# Fitting a nanobody to a helical face of an Orientia TPR protein

The site on TPR repeat-containing protein 08 from Orientia tsutsugamushi poses a problem of mixed chemistry. Its helices display isoleucines, leucines and aromatic rings among charged and polar side chains, so a binder must cover the oily surface without stranding those polar groups away from water.

Target sequence: MLPLILISRIKYKPDLAEAYMNKGNVLNELGQHQEAIKKFNLAIKYKPGLIAPYIRDILKKLEMQ

Starting nanobody: EVQLLESGGGEVQPGGSLRLSCAASGFTLSDYIMSWYRQAPGKQREWVSTILPDGSTDYAESVKGRFTISRDNAKNTLYLQMSSLRAEDTAVYYCAKIDFLIGPRITFSASWGQGTLVTVKP

This is the structural model for those sequences.
């Protein structure tokens, strides 16, 4: 059931951003942080809104590093 | 290995123009959030402009309408076109590759270049 539902969502123009987010989360939990970063960047490429609420705060905090 | 190399700085008169370049290696530049920052002598580092992987851009209010961030993906290079330069634009300019992990909390870091000096004469 779950694999068919997942395949259906991909087939019906899935939000690639959410798939990349899920992959990034799994990779991060496995300690594969560099690969997780790549997936999160792909998620943002397809849905910039994922970072939009946070981007100004991140950019401001980087002023102090 | 991530490397960022800025160039194109120099001395310019008020009202002049410069184009800064940041040659990137060790990663595909267009896949990452890329930014320009600047630091004037004795001042805190200041955000200037950002380009997202989808190509959308944003600017600090102090430079909006005068500076343009862009990239050439074939050359893996980030640019900052600066126009209508003012004395307050004098600073070392840094390009930055921004990394983040999205989870219960967003954690982030940046990789920085060595910087390029822009001097706008009084």
């Amino acid at each position: 059931m779950l694999p068919l539902i997942l395949i259906s969502r991909i087939k019906y123009k899935p939000d690639l951003a959410e798939a990349y987010m899920n992959k990034g989360n799994v990779l991060n939990e496995l300690g594969q942080h560099q690969e997780a970063i790549k997936k999160f960047n792909l998620a943002i490429k397809y849905k910039p809104g994922l970072i939009a609420p946070y981007i100004r705060d991140i950019l401001k905090k980087l002023e102090m590093q | 290995e991530v490397q960022l190399l800025e160039s194109g700085g120099g001395e310019v008169q008020p009202g002049g123009s410069l184009r800064l370049s940041c040659a990137a290696s060790g990663f595909t530049l267009s896949d990452y959030i890329m930014s320009w920052y600047r630091q004037a002598p004795g001042k805190q580092r200041e955000w200037v402009s950002t380009i997202l992987p989808d190509g959308s851009t944003d600017y600090a209010e102090s430079v909006k309408g005068r500076f343009t961030i862009s990239r050439d993906n074939a050359k893996n290079t980030l640019y900052l076109q600066m126009s209508s330069l003012r004395a307050e634009d004098t600073a070392v300019y840094y390009c930055a590759k921004i990394d983040f992990l999205i989870g219960p909390r967003i954690t982030f870091s940046a990789s920085w270049g060595q910087g390029t000096l822009v001097t706008v004469k009084p």

All structures and effects on binding are computed, and none is measured. Numbering runs sequentially along each chain and follows no antibody scheme. Each variant is compared with the parent sequence, meaning the best design so far.

## 1. D58Y

In your opinion, does D58Y push the predicted affinity up or down?

Prediction: Down, by a large margin. In the parent sequence, Asp58 of the binder's CDR2 forms a salt bridge with target Arg56. Tyrosine cannot supply that negative charge, a likely reason for the loss, although the variant has no reliably modelled complex to inspect.

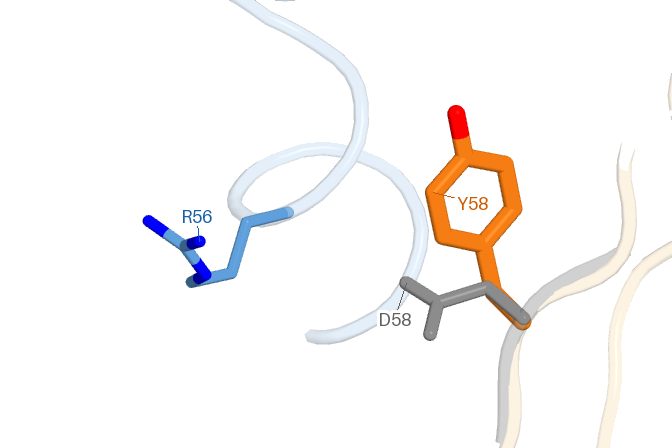
D58Y is shown near target Arg56, with the old side chain in grey, the new one in orange and the target residue in blue. Throughout, dashed lines are the polar contacts of just the one model drawn; the text goes by what most predictions agree on, which may be fewer bonds.

## 2. I102V/S109R

Would you label I102V/S109R a gain, a loss or neutral for modelled binding?

Prediction: A loss. In CDR3, Val102 still rests against target Met21 and Phe40, as isoleucine does. Ser109 grazes target Leu62 and Gln65, whereas Arg109 finds no lasting partner. These small differences do not clearly explain the decline.

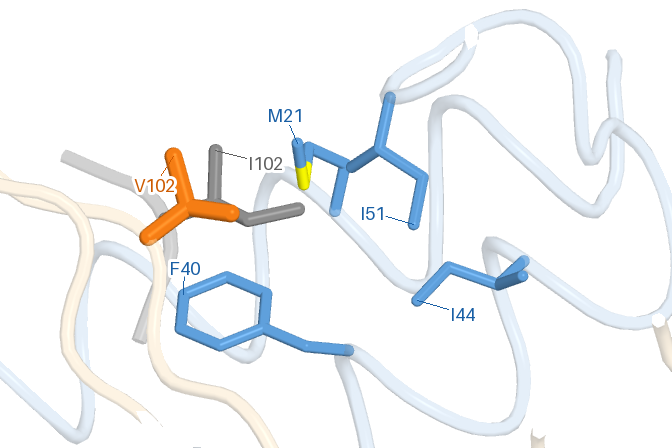
I102V is shown with target Met21, Phe40, Ile44 and Ile51.

## 3. D54M/A110M

Is complex formation favoured or disfavoured by D54M/A110M?

Prediction: Strongly disfavoured. Beforehand, Asp54 in CDR2 lies against target Pro48, and Ala110 in CDR3 against target Leu62. The variant cannot be placed with confidence. A long methionine might crowd either spot, but the effects cannot be separated.

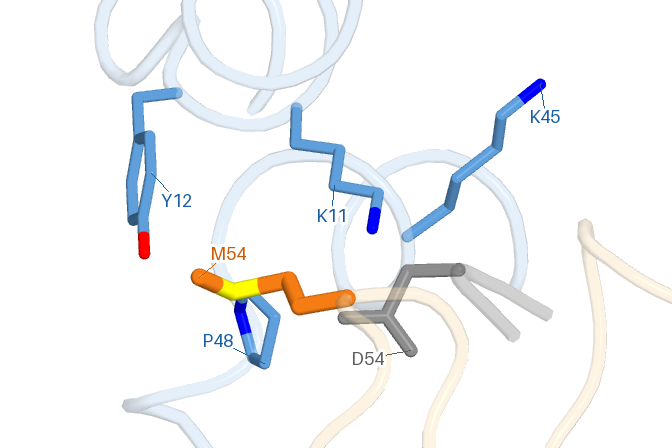
D54M is shown with target Lys11, Tyr12, Lys45 and Pro48.

## 4. P53D/D58E

Is P53D/D58E harmful or helpful?

Prediction: Very harmful, apparently. In the parent's CDR2, Pro53 meets target Lys45 and Asp58 pairs with target Arg56, but no dependable arrangement emerges for the variant. Glutamate keeps the charge with a longer reach, while losing proline frees the backbone. Either could disturb the fit.

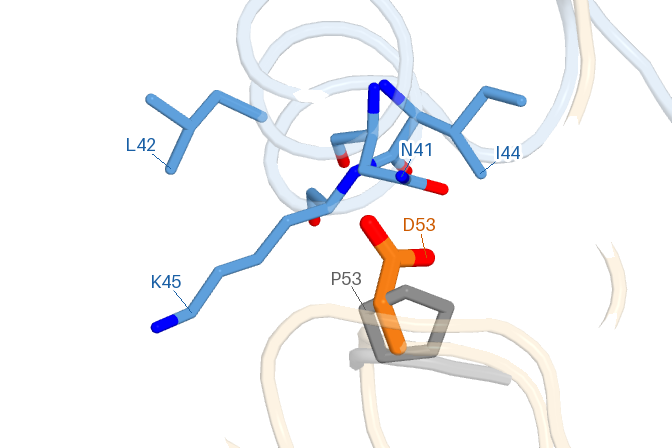
P53D is laid onto the earlier design's pose, beside target Asn41, Leu42, Ile44 and Lys45.

## 5. Y32Q

You need a binder at least as good as the parent sequence. Does Y32Q clear that bar?

Prediction: No, it falls far short. Tyr32 in CDR1 leans on target Asn41, and with glutamine the binder's placement becomes uncertain. Glutamine can still form hydrogen bonds, so the missing ingredient is probably the broad, rigid ring.

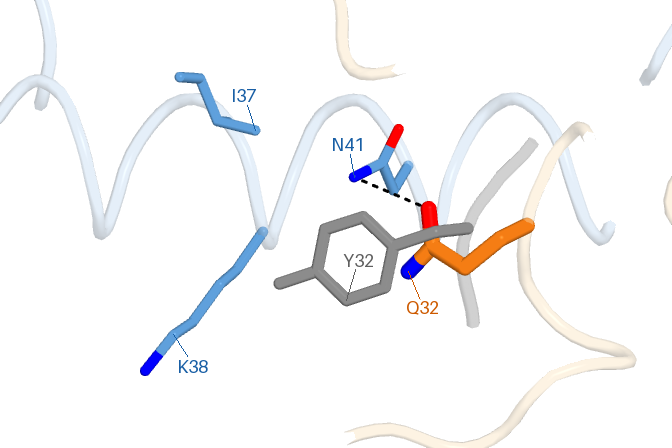
Y32Q is shown with target Ile37, Lys38 and Asn41.

## 6. F100P/I102G

Which way would you expect F100P/I102G to move the computed affinity?

Prediction: Neither way, it seems, so the parent sequence stays. In CDR3, Phe100 contacts target Asn41, Ile44 and Ile51; proline exchanges Ile51 for Phe40. Gly102 loses isoleucine's packing on target Met21 and only skims Phe40. Some neighbouring contacts also go, but the backbone of binder Leu101 gains a hydrogen bond to target Asn28, perhaps compensating.

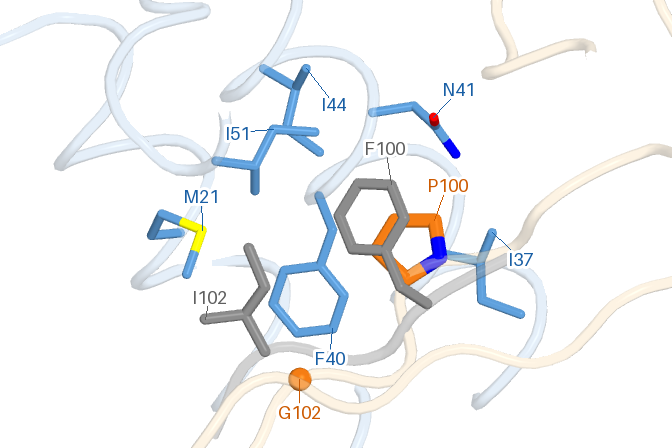
F100P/I102G is shown with target Met21, Phe40, Asn41, Ile44 and Ile51.

## 7. L52Y/D99N

For predicted binding, is L52Y/D99N a gain, a loss or neutral?

Prediction: A large loss. Leu52 in CDR2 only brushes target Pro48, and Asp99 in CDR3 sits against target Ile37. The variant yields no trustworthy complex. Tyrosine may be too bulky here, but neither change is tested alone.

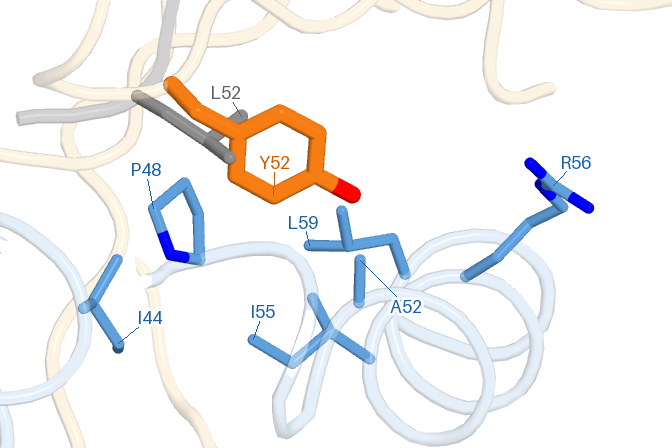
L52Y is shown with target Ile44, Pro48, Ile55 and Arg56.

## 8. S30D/Y59R

Does S30D/Y59R favour or disfavour formation of the complex?

Prediction: It favours it, and this variant becomes the parent sequence. Ser30 in CDR1 has no stable contact, while Asp30 just reaches target Lys45, suggesting charge attraction. Binder position 59 in CDR2 grazes target Arg56 as either tyrosine or arginine, and binder Phe100 gains contact with target Ile58. The credit belongs to the pair.

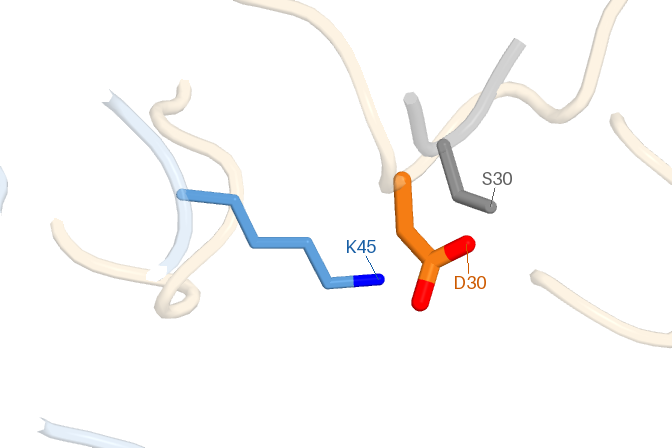
S30D is shown with target Lys45.

## 9. Y32I/L101V

Does Y32I/L101V harm or help?

Prediction: It appears to do great harm. Binder Ile32 retains only a trace of tyrosine's contact with target Asn41. In CDR3, Val101 loses leucine's hold on target Ile37 and Phe40, and contacts shift elsewhere too. Both replacements are shorter and branch near the backbone, so either may lack the necessary reach.

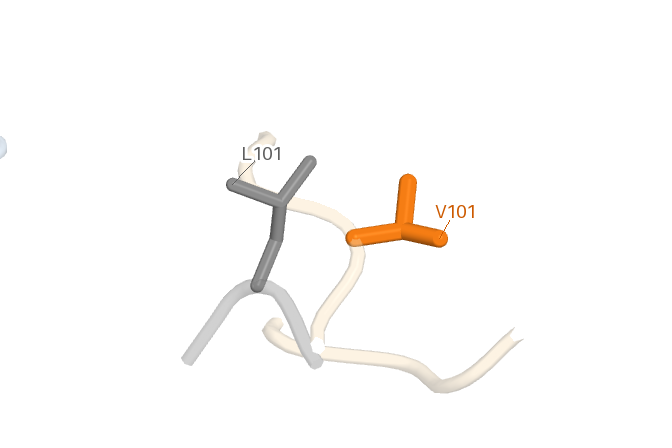
L101V is shown with the old binder laid onto the new pose and no target residue close enough to draw.

## 10. P53I/D54N

Does P53I/D54N meet the standard set by the parent sequence?

Prediction: Yes, it roughly matches it, though it is not carried forward. Binder Ile53 keeps proline's contact with target Lys45 and adds Asn41 and Ile44, while position 54 still brushes target Pro48. Binder Asp31 trades its salt bridge to target Lys45 for a backbone hydrogen bond to Asn41. The gains and losses plausibly cancel.

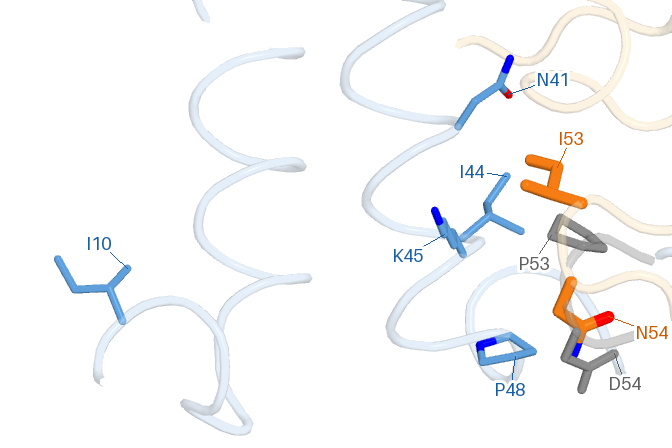
P53I/D54N is shown with target Asn41, Ile44, Lys45 and Pro48.

## 11. D58Y

With S30D/Y59R in place, do you think D58Y raises or lowers the modelled affinity?

Prediction: It lowers it sharply. The salt bridge to target Arg56 disappears, and binder Tyr58 makes no steady contact instead. Framework Trp47 also loses its packing against that arginine. Seen in both backgrounds, the penalty supports a need for negative charge here.

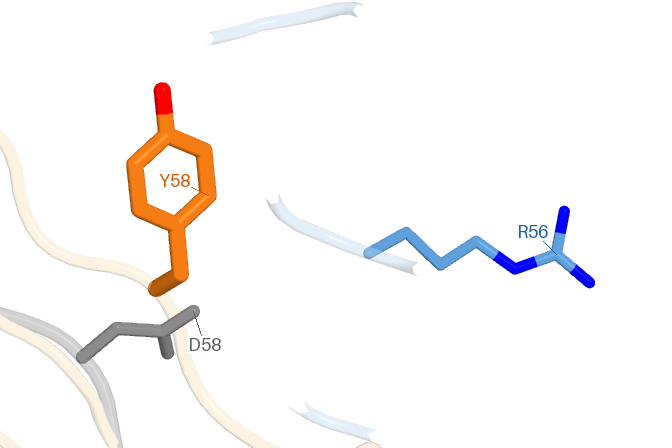
D58Y is shown with target Arg56.

## 12. L101G/I102A

How would you label L101G/I102A for computed binding: gain, loss or neutral?

Prediction: Loss. Binder Leu101 covers target Ile37 and Phe40, whereas glycine hardly reaches Phe40. Binder Ala102 keeps target Phe40 but gives up Met21 and Ile44, and binder Ile106 leaves target Ile51 and Tyr54. Trimming both side chains probably uncovers too much hydrophobic surface.

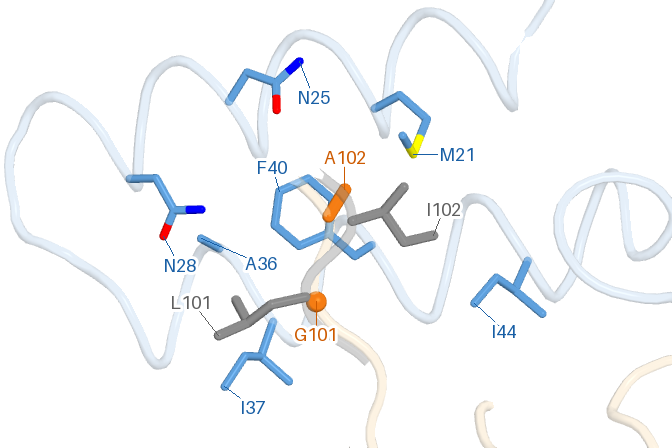
L101G/I102A is shown with target Met21, Ile37, Phe40 and Ile44.

## 13. L29I

Is association with the target favoured or disfavoured by L29I?

Prediction: Neither; it is essentially unaffected. This CDR1 position makes no persistent target contact with either residue, and the swap preserves size and hydrophobicity. The parent sequence keeps leucine.

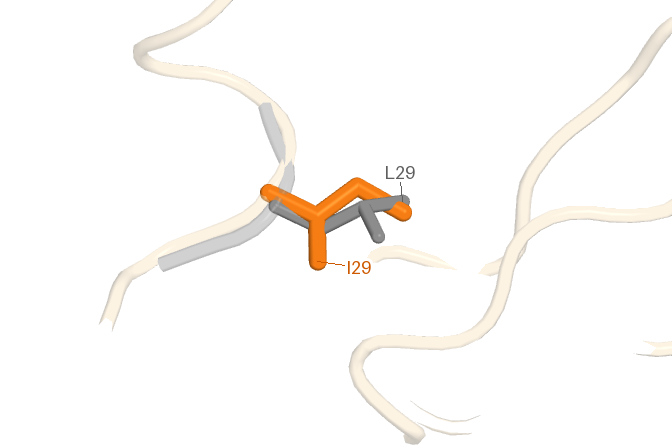
L29I is shown with no target residue near enough to draw.

## 14. L101Y/I102G

Is L101Y/I102G helpful or harmful?

Prediction: Harmful, apparently. Binder Tyr101 keeps target Ile37 but loses Phe40. Binder Gly102 makes only glancing contacts, where isoleucine covers target Met21, Phe40 and Ile44. A new backbone hydrogen bond from binder Gly103 to target Asn25 seems not to repay the lost packing.

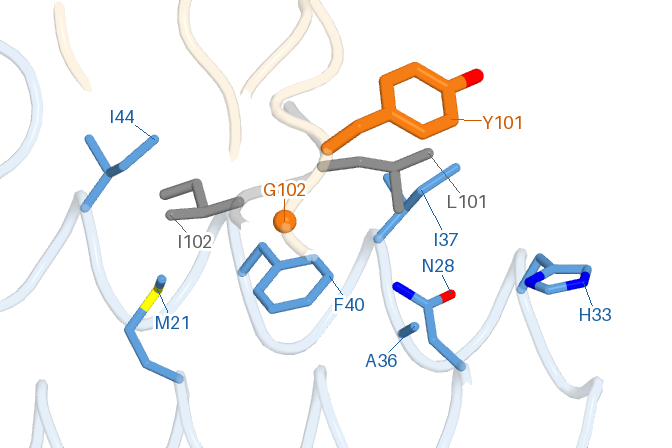
L101Y/I102G is shown with target Met21, Asn28, Ile37, Phe40 and Ile44.

## 15. F100Y/I102G

The bar is a binder no worse than the parent sequence. Does F100Y/I102G clear it?

Prediction: Yes, and surpasses it, becoming the new parent sequence. Binder Phe100 contacts target Ile44, Ile51 and Ile58. Tyrosine gives up Ile58, adds Met21 and Phe40, and hydrogen-bonds through its backbone to target Asn41.

Binder Gly102 only skims target Phe40, and binder Leu101 leaves it. The tyrosine thus seems to take over surface that Ile102 vacates, which may explain why the same glycine fares differently beside L101Y. Neither change is isolated.

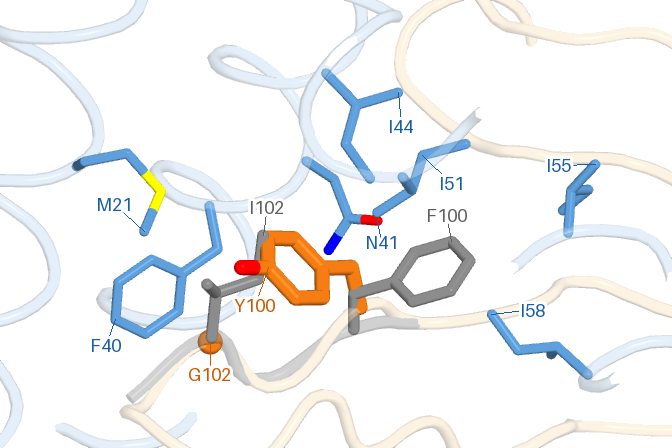
F100Y/I102G is shown with target Met21, Phe40, Asn41, Ile44, Ile51 and Ile58.

## 16. D99M

In your view, does D99M send the predicted affinity up or down?

Prediction: Up, and the change joins the parent sequence. Binder position 99 lies against target Ile37 before and after, and binder Phe108 gains contact with target Ile44. Methionine probably suits its hydrocarbon neighbour better than aspartate, whose charge is costly to shield from water.

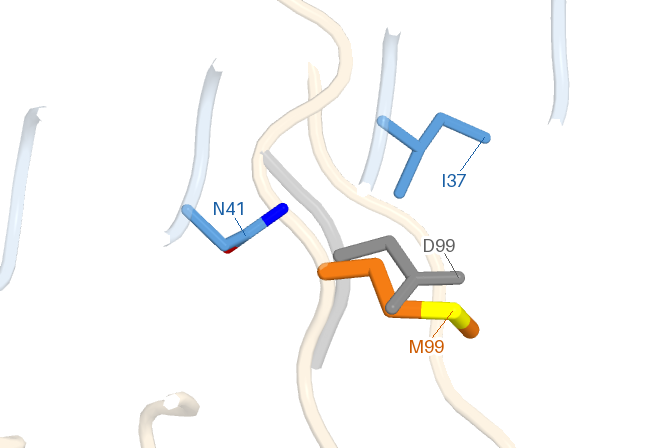
D99M is shown with target Ile37 and Asn41.

## 17. D31M/S109W

Does D31M/S109W count as a gain, a loss or neutral for expected binding?

Prediction: Neutral, and it is not kept. In CDR1, Met31 retains aspartate's contact with target Leu42, loses the salt bridge to Lys45 and gains a backbone hydrogen bond to Asn41. In CDR3, Trp109 reaches target Ile37, where serine has no regular partner. Binder Tyr100, however, loses its contacts with target Met21 and Asn41, possibly offsetting the additions.

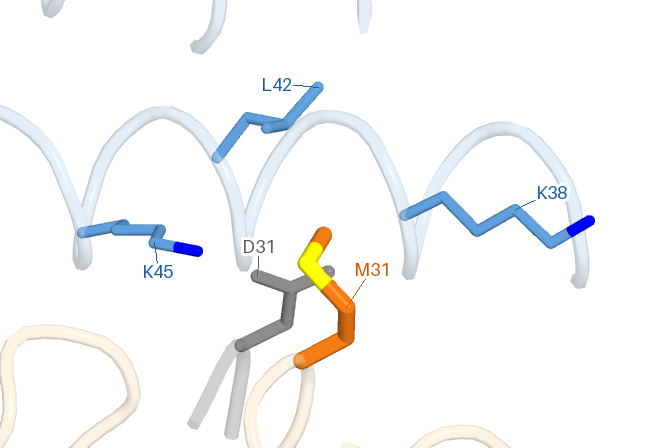
D31M is shown with target Lys38, Leu42 and Lys45.

## 18. Y32S/M99T

Is the complex favoured or disfavoured by Y32S/M99T?

Prediction: Heavily disfavoured. Binder Ser32 loses tyrosine's contact with target Asn41, while Thr99 still meets target Ile37. The salt bridge from binder Asp30 to target Lys45 also goes, as do the contacts of binder Tyr100 with target Asn41 and Ile51. The Y32Q result points to the missing ring, though losing methionine may contribute.

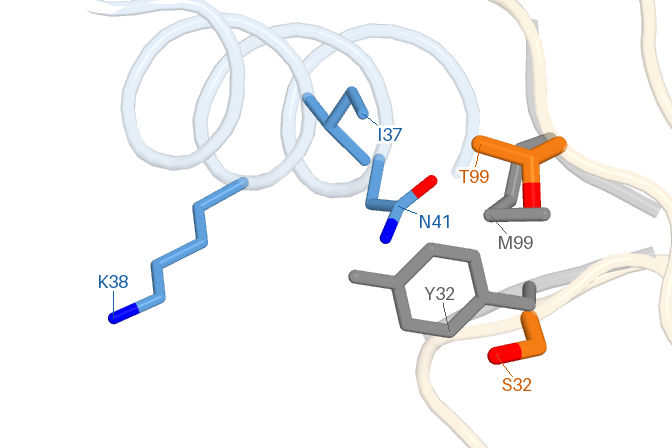
Y32S/M99T is shown with target Ile37, Lys38 and Asn41.

## 19. I33Y

Is I33Y a harmful change or a helpful one?

Prediction: Harmful, it seems. Ile33 in CDR1 lightly touches target Ile51 and Ile55, whereas tyrosine presses against both and Ile44. Meanwhile binder Pro53 loses target Ile44, and binder Asp54 loses target Pro48. The larger ring may win its contacts by displacing CDR2.

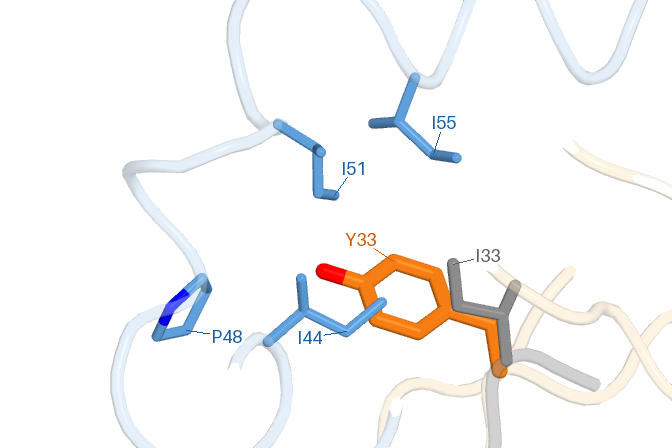
I33Y is shown with target Ile44, Pro48, Ile51 and Ile55.

## What this target wants from a binder

The best design is variant 16, which carries S30D/Y59R/D99M/F100Y/I102G. It is predicted to bind far better than the starting nanobody, with a confidently modelled interface.

Final sequence: EVQLLESGGGEVQPGGSLRLSCAASGFTLDDYIMSWYRQAPGKQREWVSTILPDGSTDRAESVKGRFTISRDNAKNTLYLQMSSLRAEDTAVYYCAKIMYLGGPRITFSASWGQGTLVTVKP

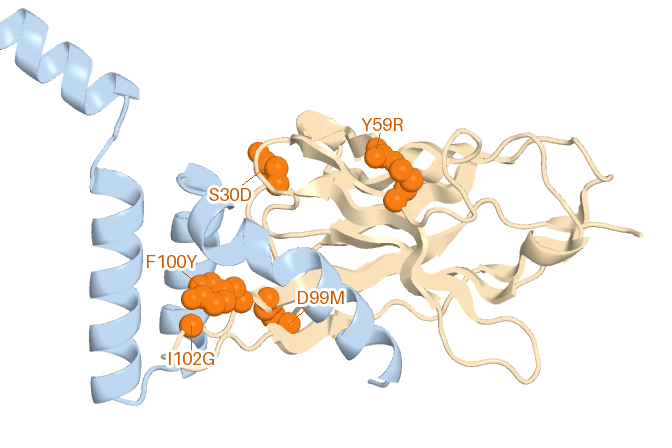
The final complex is shown with the target in pale blue, the binder in pale orange and side chains that differ from the start as orange spheres.

The predictions favour a CDR3 that covers the target's hydrophobic face. Binder Met99 and Leu101 meet target Ile37, while binder Tyr100, paired with a small Gly102, spans target Met21, Phe40, Ile44 and Ile51. Binder Phe108 covers target Ile44, Ile51 and Ile58, and framework Tyr37 and Trp47 hold the stretch around target Leu59 and Glu63, although no variant tests these aromatics.

Around that core, the predictions favour aspartate at binder position 58 facing target Arg56, and tyrosine at binder position 32 against target Asn41. Binder Asp30 and Asp31 complement target Lys45, though the salt bridge from Asp31 appears replaceable.

They argue against removing the binder's Asp58 charge or Tyr32 ring, and against a bulky ring at position 33. Every variant replacing binder Leu101 also fares worse, though always alongside another change. Overall, the predictions favour side chains that match their target partners chemically and leave neighbouring loops room to keep their own contacts.